Scientist: A tryptophan stands out among the strand residues at this site on CyaY, an iron donor protein from Rhodospirillaceae. We are looking at it with a 77-residue minibinder.

The target sequence is: MSLDENRFITLADQLIERIADAVEDNLETADADIQSGILTITVPGLGQYVINKHTPNREIWVSSPKSGAYHFAHRDGAWVSTRDAAVVLAPLLSAELGVAV

The starting binder, our first template, is: KKKRRRKEKPKNLSERIERQIKIFIIQLKNAYNYYIRENGGENPGEFIEFIRKEIELFFENLEEFLKEELEEEKKKQ

A model of the two together, with the target as the first chain:
């Protein structure tokens, strides 16, 4: 197992836990559930987000009920969309959920 | 503050697989809604290829899940 893979897993798991904690703390109507490293956020009236790791590509994949699928790579302390560098994971989710994540 | 500890994983493999399928249904529905918005409706050829790619991603995730479950079962022997 390479150091790059282990670092990715550590950073990705930390991000997933941080998002789940922020949702549980700040969005009372939503439910955040982590099982086997996959985060599901259930937001009444909007739908369900899925956030999971894709380790082969060193990516975090986000499935949004509002805006669809994203693939994020870690770049200089942020998770940036591989398809659009202007899209950063935390600002995207914060805007969609209405709480800082 | 509420904690996530009460969300225990299911006990048997069948229940664990069912949960992975439920997650896939959520992912597929989200991806479909996005596809429709971006393309102004369905294009049969592109839609079929989109679905194929989504199914491939699900199989990759399920394979990783099953490999981890088999390793955990061996450790309990």
């Amino acid at each position: 197992m390479s150091l790059d893979e282990n670092r990715f897993i550590t950073l990705a798991d930390q991000l997933i836990e941080r998002i789940a904690d922020a949702v549980e703390d700040n969005l009372e109507t939503a439910d955040a559930d982590i099982q086997s490293g996959i985060l599901t956020i259930t937001v009444p009236g909007l739908g369900q987000y899925v956030i999971n790791k894709h380790t082969p590509n060193r990516e975090i994949w986000v499935s949004s009920p509002k805006s669809g699928a994203y693939h994020f790579a870690h770049r200089d302390g942020a998770w940036v969309s591989t398809r659009d560098a202007a899209v950063v994971l935390a600002p995207l989710l914060s805007a969609e959920l209405g709480v800082a994540v | 503050k509420k904690k996530r500890r009460r969300k225990e994983k299911p006990k048997n493999l069948s229940e664990r697989i069912e949960r992975q399928i439920k997650i896939f249904i959520i992912q597929l529905k989200n991806a479909y809604n996005y596809y429709i918005r971006e393309n102004g409706g369905e294009n049969p050829g592109e839609f079929i290829e989109f679905i194929r790619k989504e199914i491939e991603l699900f199989f990759e995730n399920l394979e990783e899940f099953l490999k981890e479950e088999l390793e955990e079962e061996k450790k309990k022997q």

Colleague: That tryptophan is the target's Trp61. All the structures here are computed, as is every verdict on whether a mutation strengthens, weakens or preserves binding.

Scientist: In the first round, does mutating the binder's isoleucine 26 to serine bring stronger predicted binding?

Colleague: No, predicted binding weakens. Ile26, in the first helix, rests against the target's Gln48 and Val50, whereas the serine variant has no reliable pose. A small polar group probably covers that surface poorly.

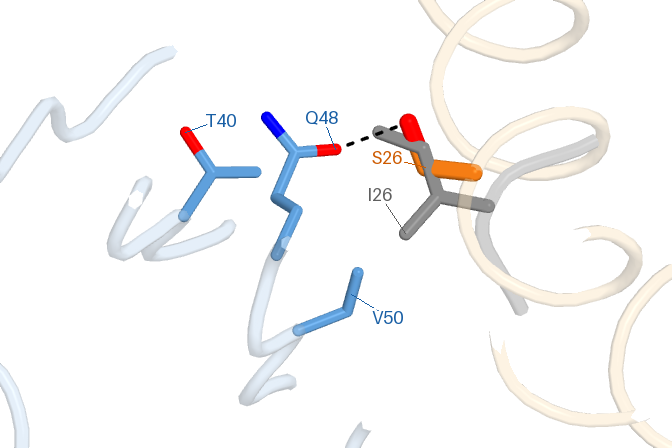
Isoleucine 26 to serine near the target's Thr40, Gln48 and Val50, with old side chains gray, new ones orange and target residues blue. Here and below, any dashes link polar atoms that lie close in one sampled model; the text follows the consensus of the predictions, so the two can differ.

Scientist: Would you expect lysine 7 to glutamate, with phenylalanine 65 to methionine, to help the binder engage?

Colleague: No, modelled engagement seems unaffected. Lys7, in the binder's opening loop, lies against the target's Asp33, while glutamate only grazes Ile34. Position 65, in the second helix, makes no lasting contact either way. The template stays.

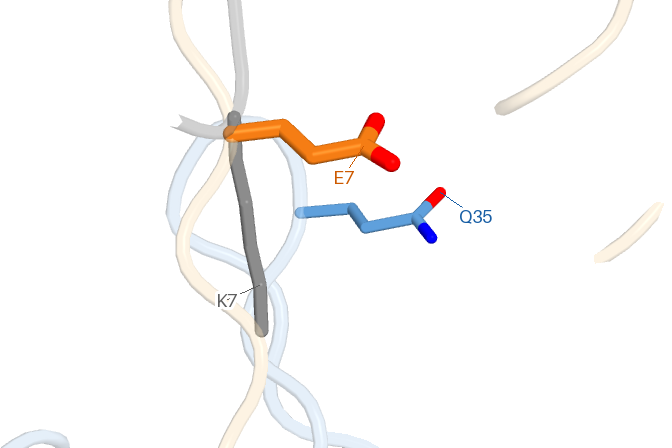
Lysine 7 to glutamate near the target's Gln35, with the old binder superimposed on the new pose.

Scientist: What consequence do tyrosine 34 to serine and arginine 37 to tyrosine have together?

Colleague: Predicted binding becomes weaker. Both sit in the first helix. Tyr34 covers the target's Ser67 and Gly68; serine reaches only Ser67, hydrogen bonding to its backbone. Arg37 brushes the target's Lys66, a contact tyrosine loses. The pair doesn't reveal which mutation is responsible.

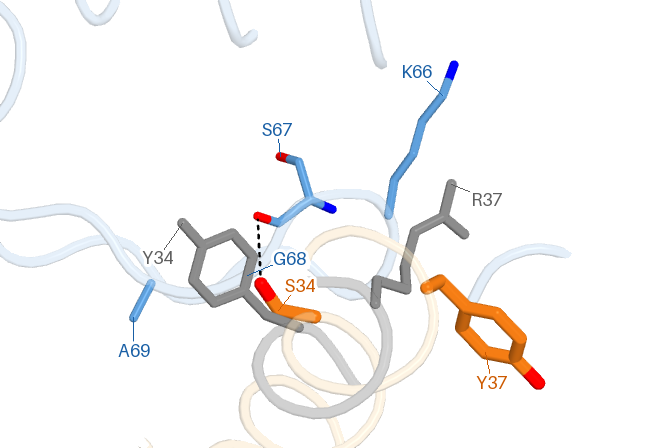
Tyrosine 34 to serine and arginine 37 to tyrosine beside the target's Lys66, Ser67, Gly68 and Ala69.

Scientist: Could you check whether lysine 7 to histidine gives the target a stronger predicted partner?

Colleague: No, an equivalent one in the model, so the template stands. Histidine lets go of the target's Asp33, while the binder's Arg6 gains a salt bridge to Asp21. This loop seems to have interchangeable ways of touching the target.

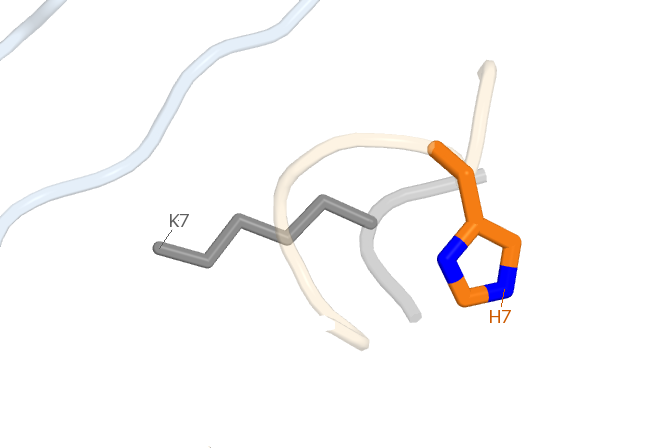
Lysine 7 to histidine, with the old binder superimposed on the new pose and no target residue close enough to draw.

Scientist: True or false: lysine 2 to glutamate plus arginine 4 to glutamine would outperform the template.

Colleague: False, they are predicted to tie, and neither mutation is kept. Loop position 2 stays unengaged. Arg4 forms salt bridges with the target's Glu17 and Asp21 and lies along neighboring residues. Glutamine loses all that, while the binder's Arg5 settles against Glu24. Those bridges look dispensable, perhaps because exposed charges are already well hydrated.

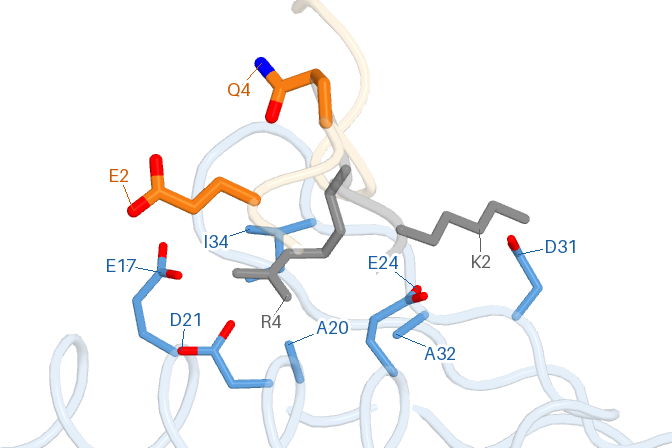
Arginine 4 to glutamine and lysine 2 to glutamate, with target residues including Glu17, Asp21 and Glu24.

Scientist: Is the glutamine 27 to tyrosine variant predicted to bind more strongly?

Colleague: Yes, far more strongly in the model, and it becomes the template. Gln27, in the first helix, touches the target's Val50 and Ser63. Tyrosine spreads across Trp61, Val62, Ser63 and Ala69, with a backbone hydrogen bond involving Ser63 and a hydrogen bond to His71. A broad ring with a polar tip seems well suited to this partly aromatic strand surface.

Elsewhere, the binder's Glu54 now engages the target's Trp61 and His71. The binder's Gln20 gains a hydrogen bond to Asn52, while its Arg19 loses one to Gln35.

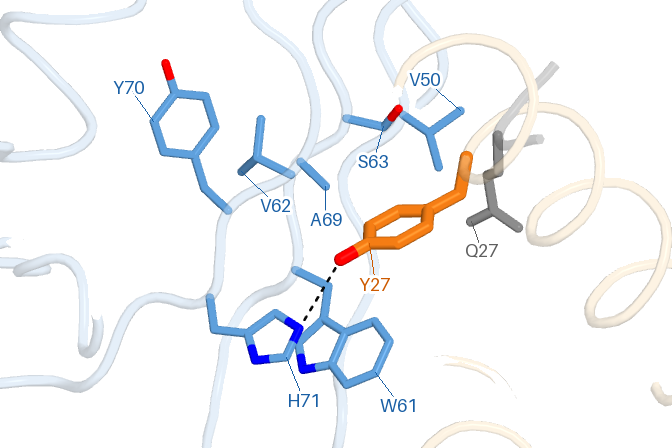
Glutamine 27 to tyrosine among the target's Val50, Trp61, Val62, Ser63, Ala69 and His71.

Scientist: Does glutamate 64 to isoleucine bring stronger predicted binding than this new template?

Colleague: No, predicted binding weakens sharply. Glu64, in the second helix, leans on the target's Pro56, close to the like-charged Glu5. Isoleucine keeps the proline contact and removes the repulsion, so local contacts don't explain the drop. Farther away, contacts shift, with the binder's Gln20 leaving Asn52 and its Ile23 leaving Val50.

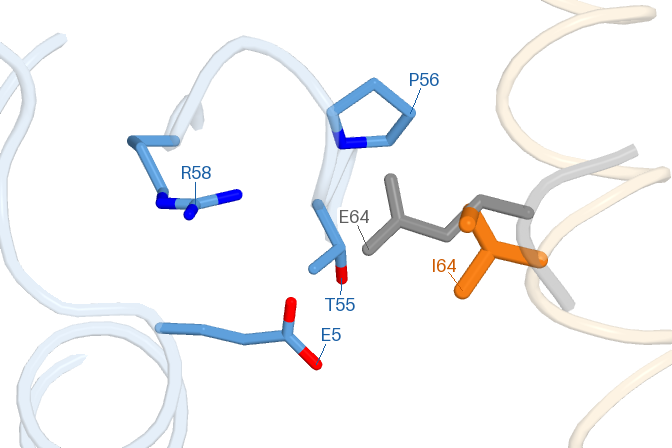
Glutamate 64 to isoleucine near the target's Glu5, Thr55, Pro56 and Arg58.

Scientist: Would you expect isoleucine 26 to methionine, with glutamate 64 to serine, to help?

Colleague: No, the pair is predicted to hinder engagement. Methionine still meets the target's Gln48 and Val50, and serine still meets Pro56, though the binder's Arg4 loses a salt bridge to Glu24. Flexible methionine may fit less snugly, or the acid may be missed; either mutation could be responsible.

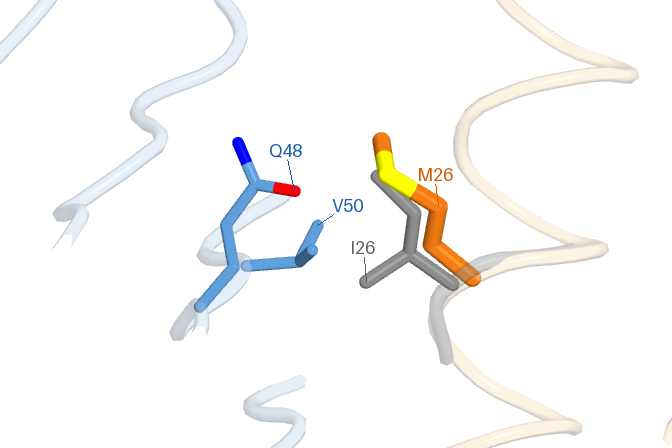
Isoleucine 26 to methionine beside the target's Gln48 and Val50.

Scientist: What consequence do serine 14 to glycine and glutamate 60 to leucine have?

Colleague: Computed binding becomes weaker. Glu60, in the second helix, skims the target's Pro56 and Asn57, and leucine sits more firmly against Pro56. The binder's Gln20 loses its bond to Asn52. Position 14 has no lasting target contact, but glycine could loosen the first helix, a possibility this pair cannot establish.

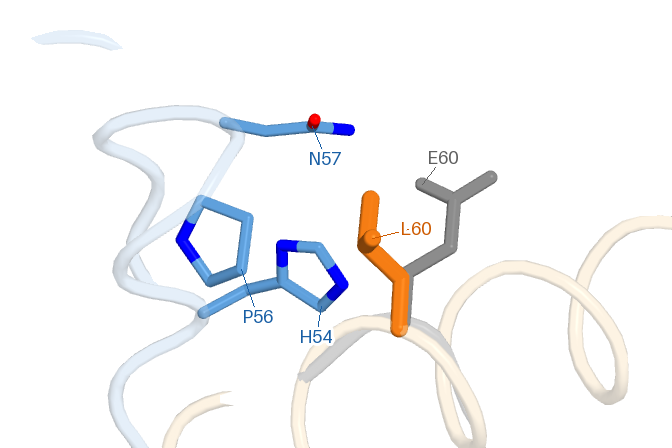
Glutamate 60 to leucine near the target's His54, Pro56 and Asn57.

Scientist: Could you check whether arginine 19 to histidine, with phenylalanine 50 to tryptophan, makes a stronger predicted partner?

Colleague: Yes, a stronger one in the model, and both mutations join Tyr27 in the template. In the first helix, histidine keeps arginine's contact with the target's Gln35. In the second, Phe50 only grazes Ala69 and Arg83, whereas tryptophan rests against Ala69. The larger ring may fill space better, but neither mutation can be credited alone.

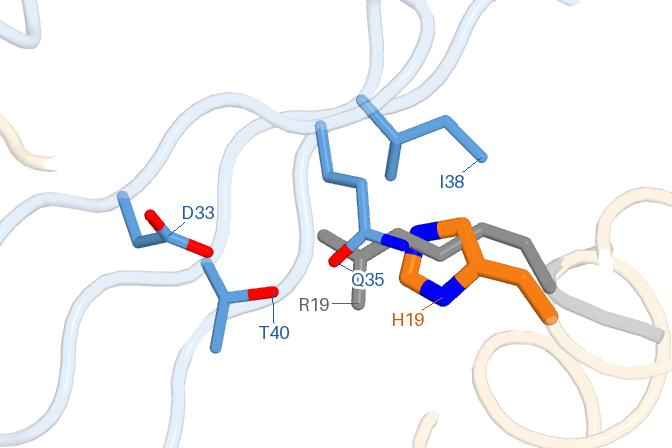
Arginine 19 to histidine near the target's Asp33, Gln35, Ile38 and Thr40.

Scientist: True or false: leucine 57 to asparagine would outperform that template.

Colleague: False, it is predicted to underperform. The binder's Leu57, in the second helix, nestles against the target's His54 and Trp61, with a backbone hydrogen bond to His54. Asparagine retains these contacts, but a polar amide probably suits the rings less well. The binder's Asn30 also loses its bond to the target's Ser63 backbone.

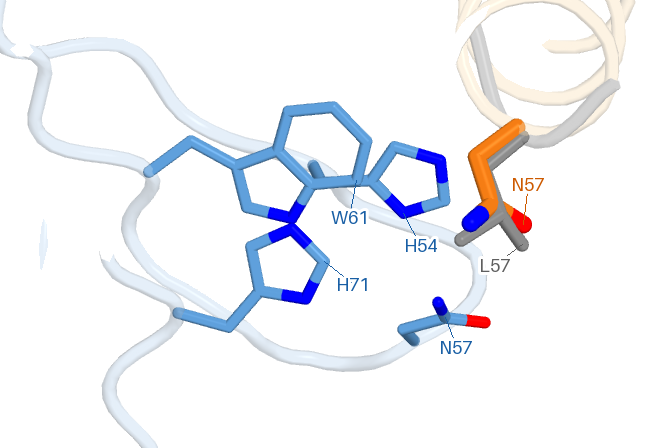
Leucine 57 to asparagine beside the target's His54, Asn57, Trp61 and His71.

Scientist: Is the leucine 57 to tyrosine variant predicted to bind more strongly?

Colleague: No, it appears to bind more weakly in the model. Tyrosine keeps leucine's contacts and reaches the target's His71 too. However, the binder's Tyr27 loses Val62, and its Asn30 again loses the Ser63 backbone bond. The ring may crowd its neighbors, suggesting that this spot prefers a medium-sized nonpolar side chain.

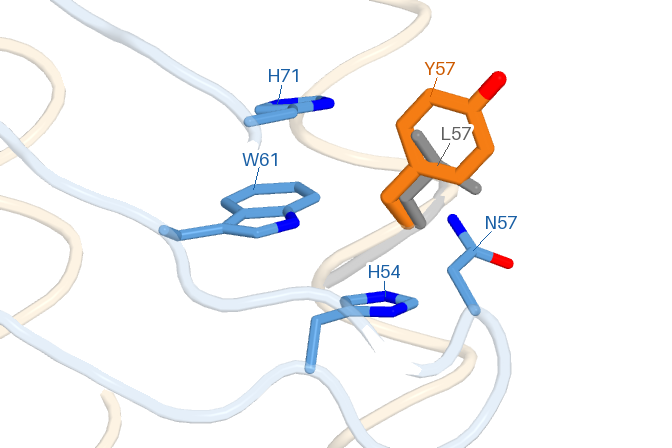
Leucine 57 to tyrosine beside the target's His54, Asn57, Trp61 and His71.

Scientist: Does glutamate 64 to aspartate bring stronger predicted binding?

Colleague: No, predicted binding matches the template, which stays. Aspartate likewise touches the target's Pro56 and sits near Glu5. Both acids fare alike while the variants with isoleucine or serine fall behind, so a carboxylate seems preferred, for reasons the contacts leave open.

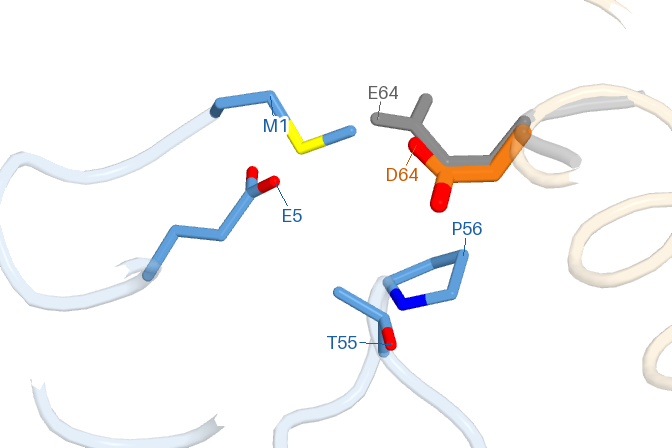
Glutamate 64 to aspartate near the target's Met1, Glu5, Thr55 and Pro56.

Scientist: Would you expect glutamine 20 to alanine, with asparagine 61 to tyrosine, to help?

Colleague: No, they are expected to hinder engagement. Gln20, in the first helix, by now only brushes the target's Ile38 and Asn52; alanine keeps just the Ile38 touch. The binder's Asn61, in the second helix, hydrogen bonds to the backbone of the target's Lys53 and Thr55. Tyrosine trades those bonds for one to Asn52 and leaves Pro56. Losing the amide's fit to the backbone is a plausible cause, though it isn't isolated.

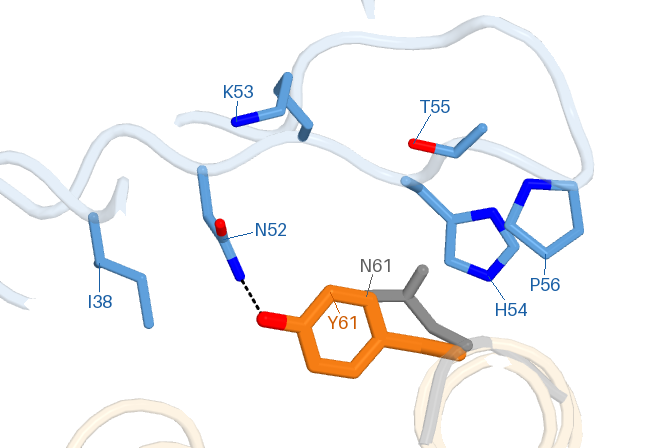
Asparagine 61 to tyrosine near the target's Asn52, Lys53, His54, Thr55 and Pro56.

Scientist: What consequence do glutamate 54 to lysine and glutamate 60 to proline have?

Colleague: Predicted binding becomes much weaker. The binder's Glu54, in the second helix, lies against the target's Trp61 and hydrogen bonds to His71. Neither new residue holds a target contact, and the binder's Tyr27 slides from Trp61, Val62 and Ser63 toward Val50 and Asn52. Charge reversal, a proline distorting the helix, or both could account for that.

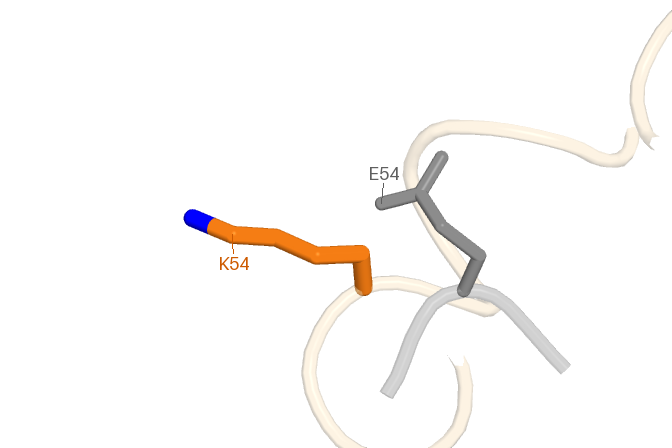
Glutamate 54 to lysine, with the old binder superimposed on the new pose and no target residue close enough to draw.

Scientist: Could you check whether glutamate 60 to leucine, alone, makes a stronger predicted partner?

Colleague: No, an equivalent one in the model, so it isn't adopted. Leucine again turns a light touch into firmer contact with the target's Pro56, to no evident benefit. That casts suspicion on the binder's Gly14 in the earlier pair, although the template has changed since.

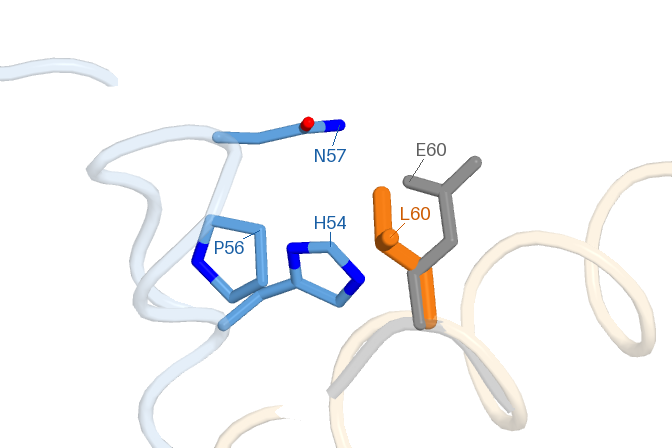
Glutamate 60 to leucine beside the target's His54, Pro56 and Asn57.

Scientist: True or false: tyrosine 34 to alanine would outperform the template.

Colleague: False, the predictions tie, and Tyr34 stays. Its ring covers the target's Lys66, Ser67 and Gly68, while alanine scarcely reaches the last two, and the binder's Asn30 loses its Ser63 backbone bond. The ring seems optional here, so the earlier setback may reflect serine itself or the replacement of Arg37.

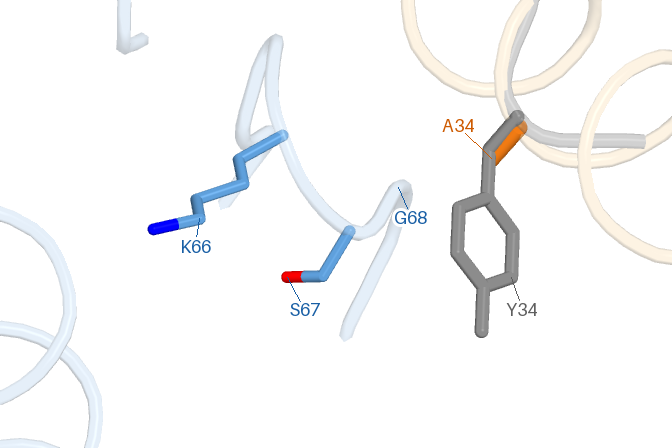
Tyrosine 34 to alanine beside the target's Lys66, Ser67 and Gly68.

Scientist: Is the variant with lysine 2 to leucine and lysine 7 to arginine predicted to bind more strongly?

Colleague: No, it appears comparable in the model. Position 2 remains unengaged. Lys7 grazes the target's Ile34, and arginine adds only glancing contacts with Asp31, Asp33 and Gln35. Neither mutation is carried forward.

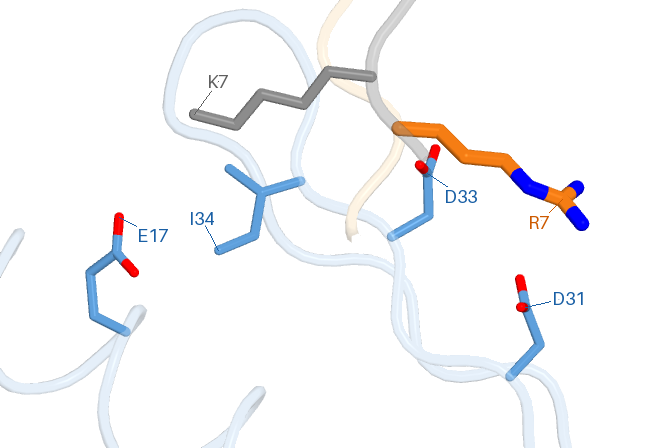
Lysine 7 to arginine near the target's Glu17, Asp31, Asp33 and Ile34.

Scientist: Which design comes out best overall?

Colleague: The one combining glutamine 27 to tyrosine, arginine 19 to histidine and phenylalanine 50 to tryptophan. It is predicted to bind far better than the start, with a confidently modelled interface.

Its sequence is: KKKRRRKEKPKNLSERIEHQIKIFIIYLKNAYNYYIRENGGENPGEFIEWIRKEIELFFENLEEFLKEELEEEKKKQ

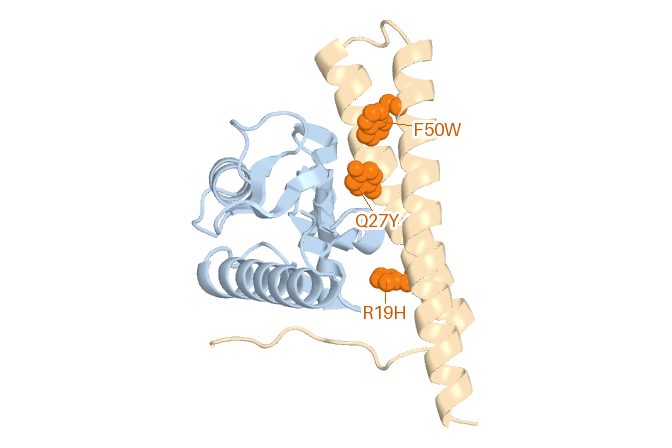
The final complex, with the target pale blue, the binder pale orange and side chains differing from the start as orange spheres.

Scientist: So what does this target want from a binder?

Colleague: The predictions favor two helices covering the strands around the target's Trp61. On the first, they favor Tyr27, whose ring and polar tip suit Trp61 and His71, and nonpolar Ile26 against Val50. The binder's Ile23 and hydrogen-bonding Asn30 also sit in the interface, though neither is varied. His19 and Trp50 are favored as a pair.

On the second helix, they favor medium-sized, nonpolar Leu57 against the target's His54 and Trp61, and an acid at binder position 64. The binder's Glu54 and Asn61 look worth keeping for their hydrogen bonds, although that evidence comes from paired mutations. The loop positions tried, the ring at 34 and the choice of glutamate or leucine at 60 matter little.

The predictions argue against serine at 26, a polar or bulky residue at 57, isoleucine at 64 and, less certainly, glycine or proline within the helices.